Designing a small binder for the ribosomal silencing factor RsfS

The target is RsfS from an unclassified Candidatus Omnitrophota bacterium. The site spans a loop, several strands and a helical stretch, mixing greasy side chains with charged ones.

Target sequence: MTSRNKAILIASAARAKKAEGVVVLDMRKVCNFTDFFVISSAASDRKIRTIADAIEDALSKKGLGLKKKEGYREASWVLIDSGNVIAHVFSDDARQFYALERLWSKAAKLKIPRKKK

Starting binder, 71 residues: SFPLDFNDKEDLELILEFFEKIVKGGRLSEILYRWFENLYEEIKKESNDEELTKRFDELFKEGTEIYKKRQ

Predicted complex (target, then binder):
Amino acid sequence: MTSRNKAILIASAARAKKAEGVVVLDMRKVCNFTDFFVISSAASDRKIRTIADAIEDALSKKGLGLKKKEGYREASWVLIDSGNVIAHVFSDDARQFYALERLWSKAAKLKIPRKKK
Amino acid sequence: SFPLDFNDKEDLELILEFFEKIVKGGRLSEILYRWFENLYEEIKKESNDEELTKRFDELFKEGTEIYKKRQ
Repeated sequence: MTSRNKAILIASAARAKKAEGVVVLDMRKVCNFTDFFVISSAASDRKIRTIADAIEDALSKKGLGLKKKEGYREASWVLIDSGNVIAHVFSDDARQFYALERLWSKAAKLKIPRKKK
Repeated sequence: SFPLDFNDKEDLELILEFFEKIVKGGRLSEILYRWFENLYEEIKKESNDEELTKRFDELFKEGTEIYKKRQ
């Protein structure tokens, strides 16, 4: 599976759990440690963990592993490192405070294919 | 168009501000430390801005001490 298709898989899993503001950033021209960021947020700890779980489950179904997961318990900024794609699931407050998207405001954004319904 | 320019002072200041929040805010983790390390190495290779590179050096030293203390 390409890193691009993995990023889309992760983004779709987040959307399926009603994650807010799902964005895929193309990091390939900016750094050499990963290819894509997938960024999303939710208003409650439970939903943040549900989104993180959905991302892990989607990867597992494709036979893909994680290198590391951080911040899951705190549910403020969950990092899911799948190697060539890193998923970020934020609380609303943490998303605003860290402003990760502002840092990469010039990064190319991928269009996430929309499933009908 | 290019996402980040390591010779653009505004872009470098955004990166510095971001990692300052992580280092001084106690959110530095293995993933974020490795990310910081990688960006820091790229900035040192590409940037002509000696003042900002010196600020990155100081912040990275601080982050490294915090990260290693937790190990």

Every structure and binding outcome here is a computed prediction, with no measured affinity behind it. Each mutant is built on and compared with the reference, the best design so far, which changes only when a mutant beats it.

Q: Binder loop residue D8 grazes target K106; in the first helix, L14 packs on target R102 and E17 forms a salt bridge with it. In the model, do D8A, L14I and E17N tighten or loosen the complex?

A: Neither; it is about unchanged. A8 and N17 make no steady contact, while I14 touches target R102 and L103. The salt bridge appears dispensable.

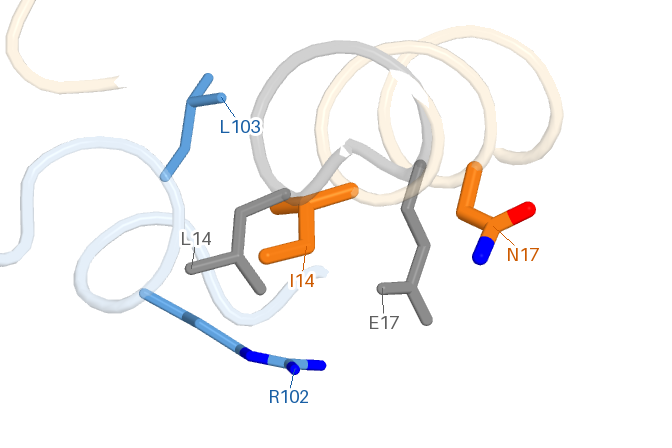
L14I and E17N beside target R102 and L103, with old side chains gray, new ones orange and target residues blue. Dashes in these pictures mark polar contacts in a single prediction; the discussion ignores those that don't recur across predictions.

Q: Binder F18, in the first helix, packs on target W77, Y98, L100 and L103. In the second, W35 packs on target F33, F37 and L100, and E42 brushes target N32. Are F18E, W35R and E42K predicted to enhance affinity, reduce it or leave it alone?

A: They reduce it greatly, and the model cannot place the binder reliably. Putting charges against greasy surfaces is the likely cost.

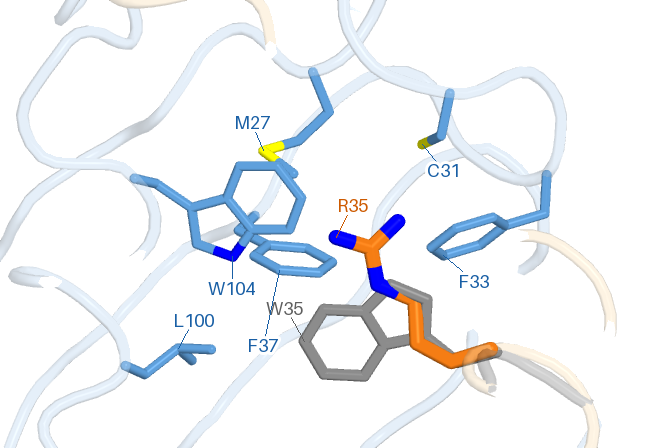
W35R laid onto the earlier pose, near target F33, F37, L100 and W104.

Q: Early in the binder's second helix, E30 pairs with target K68 and L32 packs on target W77 and L79. Are E30K and L32R harmful or helpful to the modelled complex?

A: Harmful. R32 gains a salt bridge to target E70, but K30 loses the K68 pairing and binder R27 loses its hold on target W77. The new arginine may displace that neighbour.

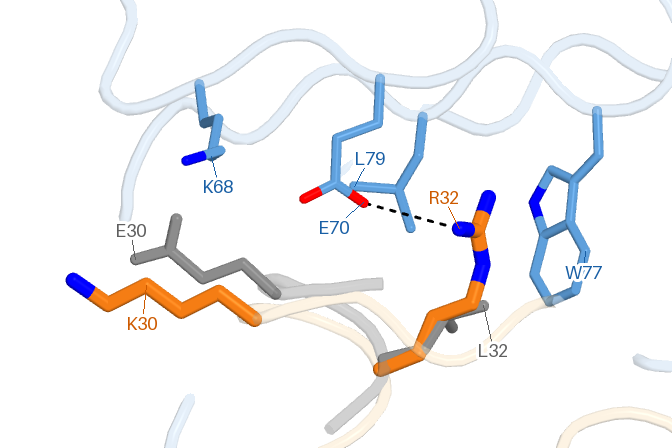
L32R and E30K with target K68, E70, W77 and L79.

Q: Binder P3, in the opening loop, rests on target K29 and V30; first-helix I22 rests on target W77 and Y98. Do P3I and I22A tighten or loosen the predicted complex?

A: They loosen it. I3 touches target V30 and K106, while A22 hardly reaches Y98. Alanine probably leaves a gap against the aromatic rings.

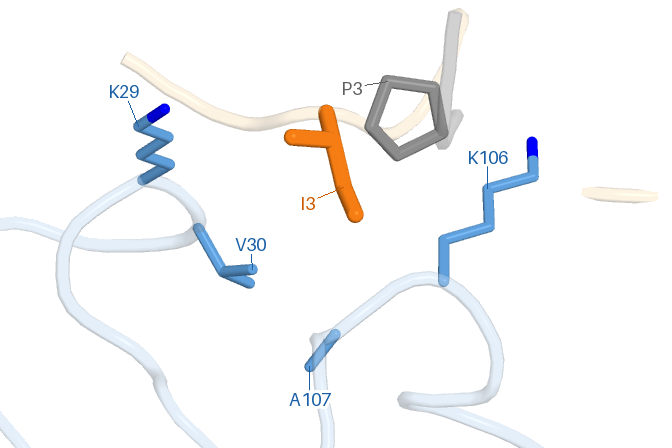
P3I near target K29, V30 and K106, with the old binder laid onto the new pose.

Q: Binder F18 and I22 share target W77 and Y98. How should we categorise the predicted effect of F18L with I22Y?

A: Strongly affinity-reducing, with no trustworthy pose. Leucine may underfill the space or tyrosine crowd it; greasiness alone seems insufficient.

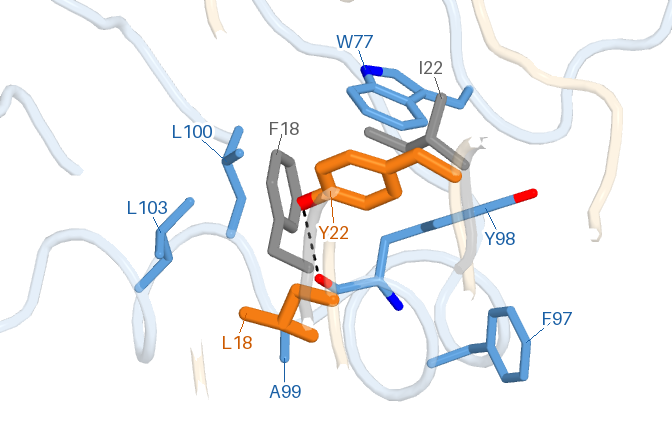
F18L and I22Y among target W77, Y98, L100 and L103.

Q: Binder D11, in the first helix, forms a salt bridge with target K106. Second-helix I31 packs on target K68, E70, L79 and D81. Does the model find D11W and I31T harmful or helpful?

A: Helpful, and this mutant becomes the reference. W11 packs on target L103 and W104 and hydrogen-bonds to the L103 backbone. T31 keeps a backbone bond to target E70 and adds a side-chain bond. Each plausibly suits its surroundings, greasy for one and acidic for the other, but the credit cannot be divided.

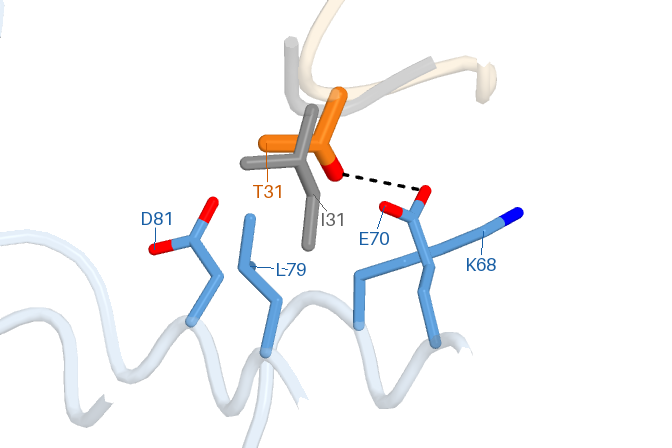
I31T with target K68, E70, L79 and D81.

Q: In the loop between the binder's first two helices, R27 bonds to the backbone of target W77 and packs on W77 and Y98; S29 bonds to target E70. Do R27V and S29K tighten or loosen the computed complex?

A: They loosen it. V27 keeps only Y98, and the new lysine takes over the W77 backbone bond. Losing serine's short hydrogen bond to E70 may be the cost.

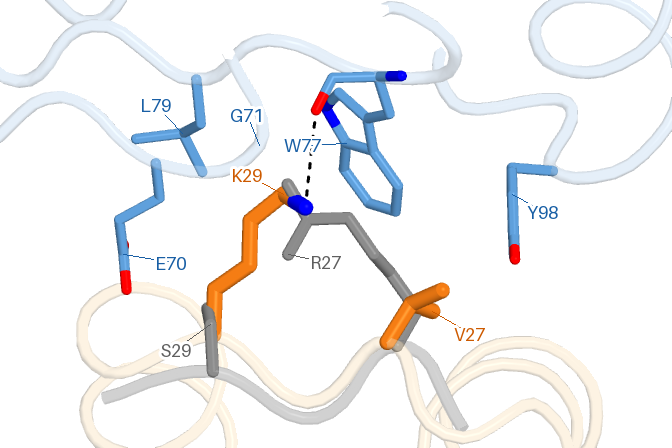
S29K and R27V near target E70, W77, L79 and Y98.

Q: Binder F2, in the opening loop, touches target K29, while first-helix E20 has no steady partner. Into which predicted affinity category do F2Y and E20S fall?

A: Affinity-neutral. Y2 shifts to target C31 and N32, and S20 stays free, apparently an even trade.

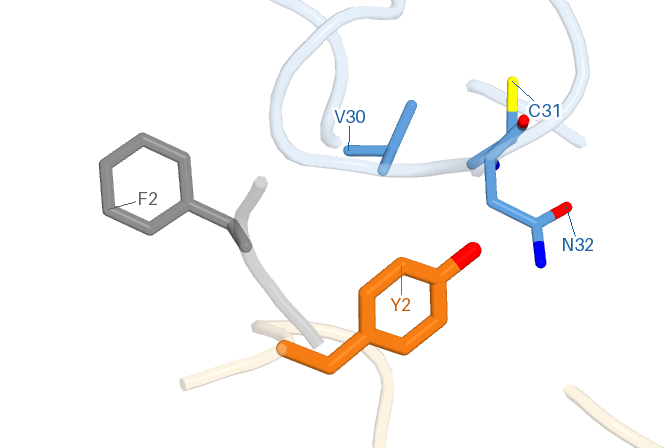
F2Y near target V30, C31 and N32, with the old binder laid onto the new pose.

Q: Next to binder F2, L4 packs on target V30 and C31. Binder W35 now lies against target F33, F37, L79, I86 and H88. Are F2Y, L4V and W35M harmful or helpful in the prediction?

A: Helpful, and all are carried into the new reference. Y2 covers V30 and C31, V4 keeps V30, and M35 keeps only F33, while binder T31 gains a hydrogen bond to target D81. Since F2Y showed no benefit earlier, the smaller side chains may be what lets the binder settle closer.

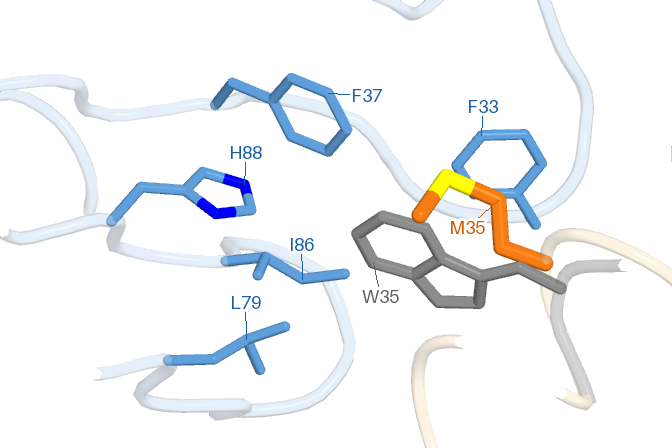
W35M with target F33, F37, L79, I86 and H88.

Q: Binder Y2 lies on target V30 and C31. Second-helix N38 bonds to target N32 and packs on target F33. Do Y2K and N38L tighten or loosen the modelled complex?

A: Neither, to any clear degree. K2 loses steady contact and L38 keeps only F33, so the tyrosine packing and the N32 bond both look optional.

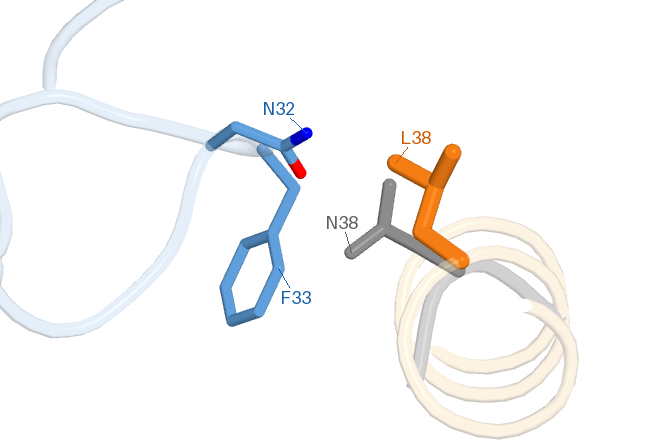
N38L beside target N32 and F33.

Q: Binder L32 packs on target W77 and L79. Nearby, binder R34 forms a salt bridge with target D81, though it sits close to positive K67. What is the predicted category for L32M and R34I?

A: Affinity-reducing. M32 keeps the same partners, but I34 has none, and binder T31 loses its bonds to target E70. The polar network around the target's acids probably suffers.

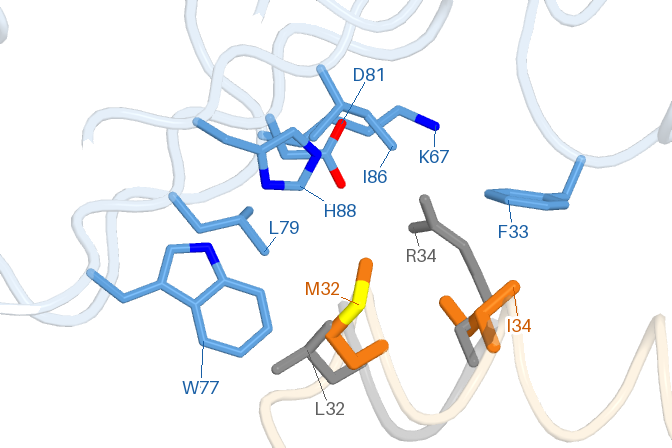
L32M and R34I near target K67, W77, L79 and D81.

Q: Binder P3 packs on target K29, and binder R27 holds target W77. Are P3K and R27Q harmful or helpful to the computed complex?

A: Neither; they are roughly neutral. K3 makes a backbone-to-backbone bond with target K29, while Q27 only skims target Y98. Either arginine is dispensable here or the effects cancel.

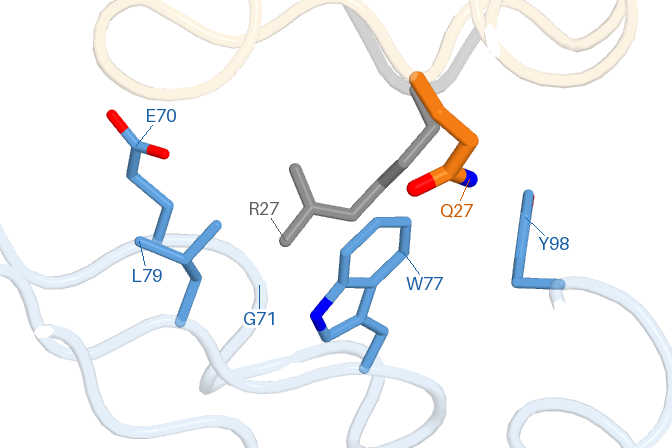
R27Q near target E70, W77 and Y98.

Q: In the binder's opening loop, Y2 touches target V30 and C31, and P3 touches target K29. In the model, do Y2P and P3N tighten or loosen the complex?

A: They tighten it, giving a new reference. P2 keeps the packing, and N3 bonds backbone to backbone with target K29. Lysine made that bond without a net gain, so proline's stiffening of position 2 may contribute too.

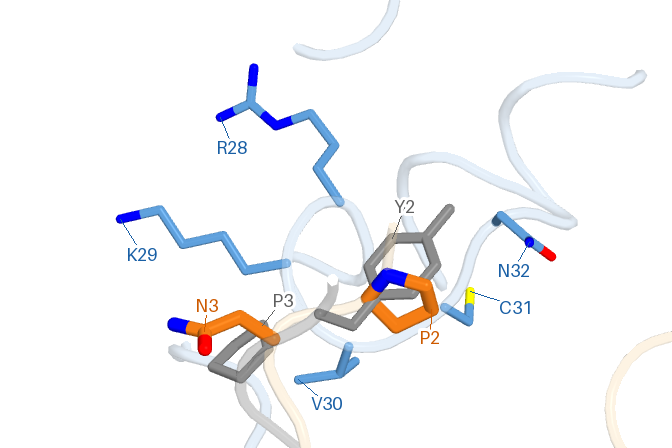
Y2P and P3N along target K29, V30, C31 and N32.

Q: Binder N38 and E42, on the second helix, both hydrogen-bond to target N32, and N38 also packs on target F33. How would you categorise the predicted affinity effect of N38G and E42L?

A: Affinity-reducing. G38 scarcely meets N32, and L42 merely packs on it. Leucine at 38 was tolerated, so the trouble may be lost F33 packing, glycine's weakening of the helix, or losing both bonds together.

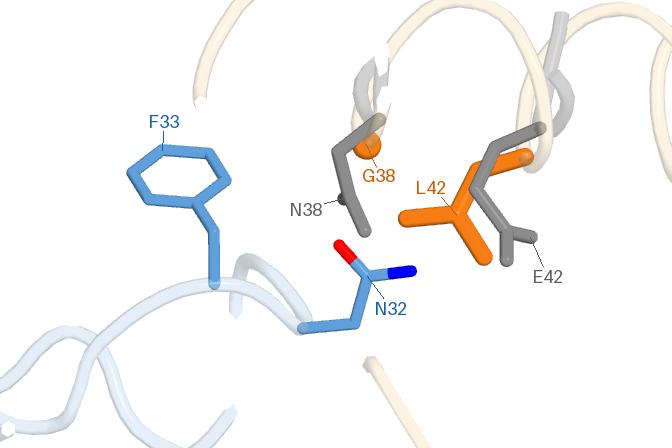
N38G and E42L with target N32 and F33.

Q: Binder E30 pairs with target K68, while K61, in the third helix, has no steady target contact. Are E30S and K61A predicted to harm or help?

A: Neither. S30 only grazes K68 and A61 stays clear, suggesting that this salt bridge adds little.

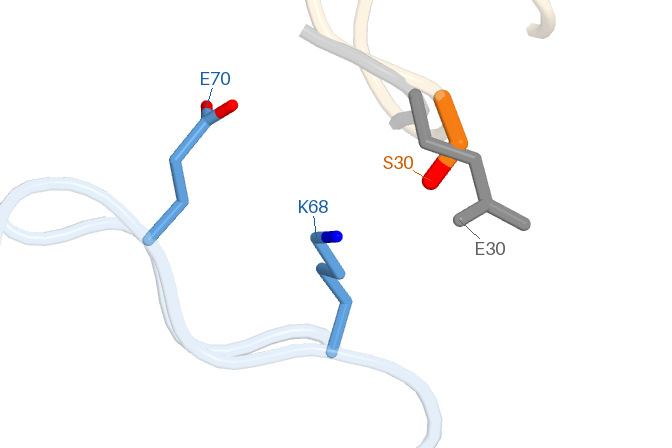
E30S near target K68 and E70.

Q: Binder T31 bonds to target E70 and D81 and packs on L79 and D81; binder L32 rests on target W77 and L79. Do T31S and L32R tighten or loosen the predicted complex?

A: They loosen it. S31 keeps the hydrogen bonds but packs less. R32 pairs with E70 and takes the W77 backbone bond, and binder R27 again loses that residue. This second setback suggests leucine suits the greasy spot better.

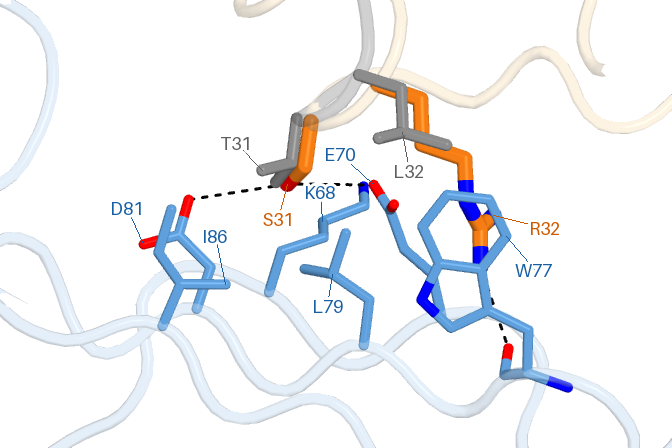
T31S and L32R with target E70, W77, L79 and D81.

Q: Binder T31 bridges target E70 and D81, and second-helix L39 packs on target F33 and W104. Where do T31I and L39H fall for predicted affinity?

A: They are affinity-reducing. I31 packs broadly but has no hydroxyl to offer the acids, and H39 loses F33. This fits a preference for threonine at 31, though histidine could share the blame.

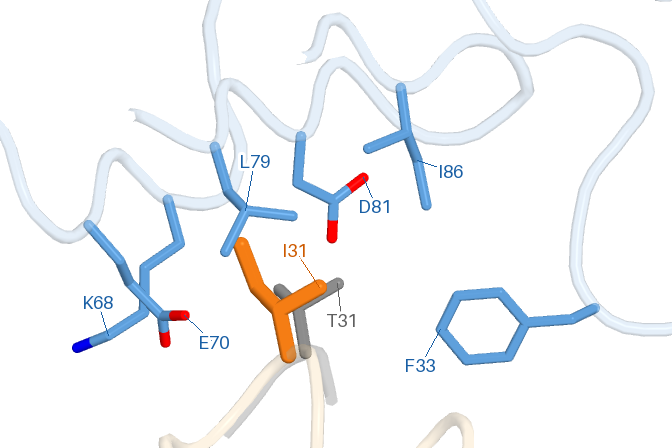
T31I near target K68, E70, L79 and D81.

Q: In the binder's first helix, W11 packs on target L103 and W104 and bonds to the L103 backbone; I15 also touches L103. Are W11L and I15T harmful or helpful in the model?

A: Harmful. T15 still meets L103, but L11 hardly does. Leucine lacks tryptophan's reach and its hydrogen-bonding ring nitrogen, a likely cause.

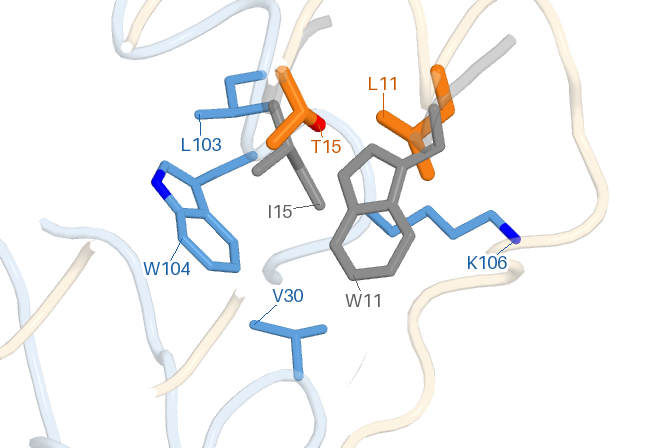
W11L and I15T near target L103 and W104.

Q: Binder E30 pairs with target K68, N38 meets target N32 and F33, and L39 packs on target F33 and W104. Do E30S, N38G and L39T tighten or loosen the computed complex?

A: They loosen it. S30 bonds to target E70 and the G38 backbone to N32, but T39 makes only faint contacts. E30S was tolerated earlier, so thinner packing at 38 and 39 is the likelier cause.

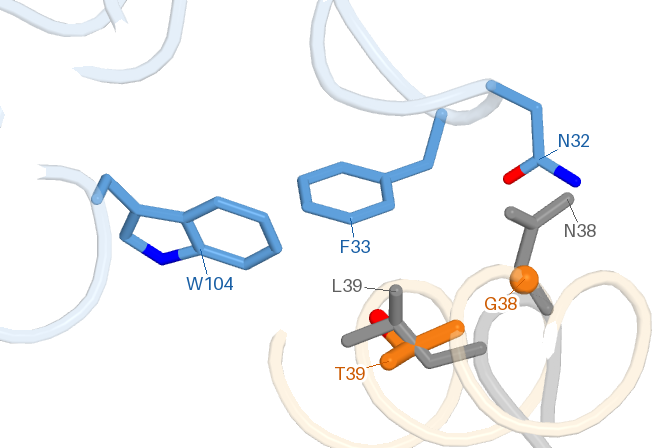
L39T and N38G with target N32, F33 and W104.

The best design is therefore the reference established by Y2P and P3N. It carries F2P, P3N, L4V, D11W, I31T and W35M relative to the start, and is predicted to bind far better, with a confidently modelled interface.

Final binder: SPNVDFNDKEWLELILEFFEKIVKGGRLSETLYRMFENLYEEIKKESNDEELTKRFDELFKEGTEIYKKRQ

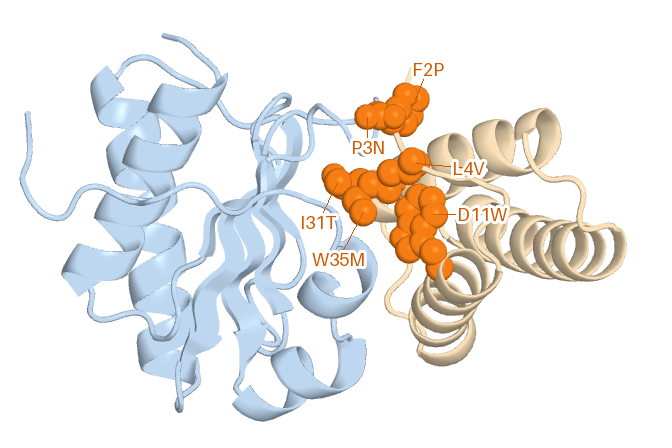
The final complex, with the target pale blue, the binder pale orange and side chains that differ from the start as orange spheres.

What does this target want from a binder? Most changes came in groups, so individual preferences are inferences. The predictions favor well-fitted hydrophobic side chains over target W77, Y98, L79, L100 and L103, supplied by binder F18, I22 and L32. They favor tryptophan at binder position 11 against target L103 and W104, leucine at 39 between target F33 and W104, and methionine at 35 on F33.

At target E70 and D81, they favor polar partners: binder S29, the hydroxyl of T31 and the charge of R34. Along target K29 to C31, they favor the binder's compact P2, N3 and V4 stretch with its backbone hydrogen bond.

The salt bridges from binder positions 17 and 30 appear optional. The predictions argue against charges at binder positions 18, 32 and 35, glycine at 38, polar replacements at 39, and shrinking or reshaping the side chains at 11, 18 and 22.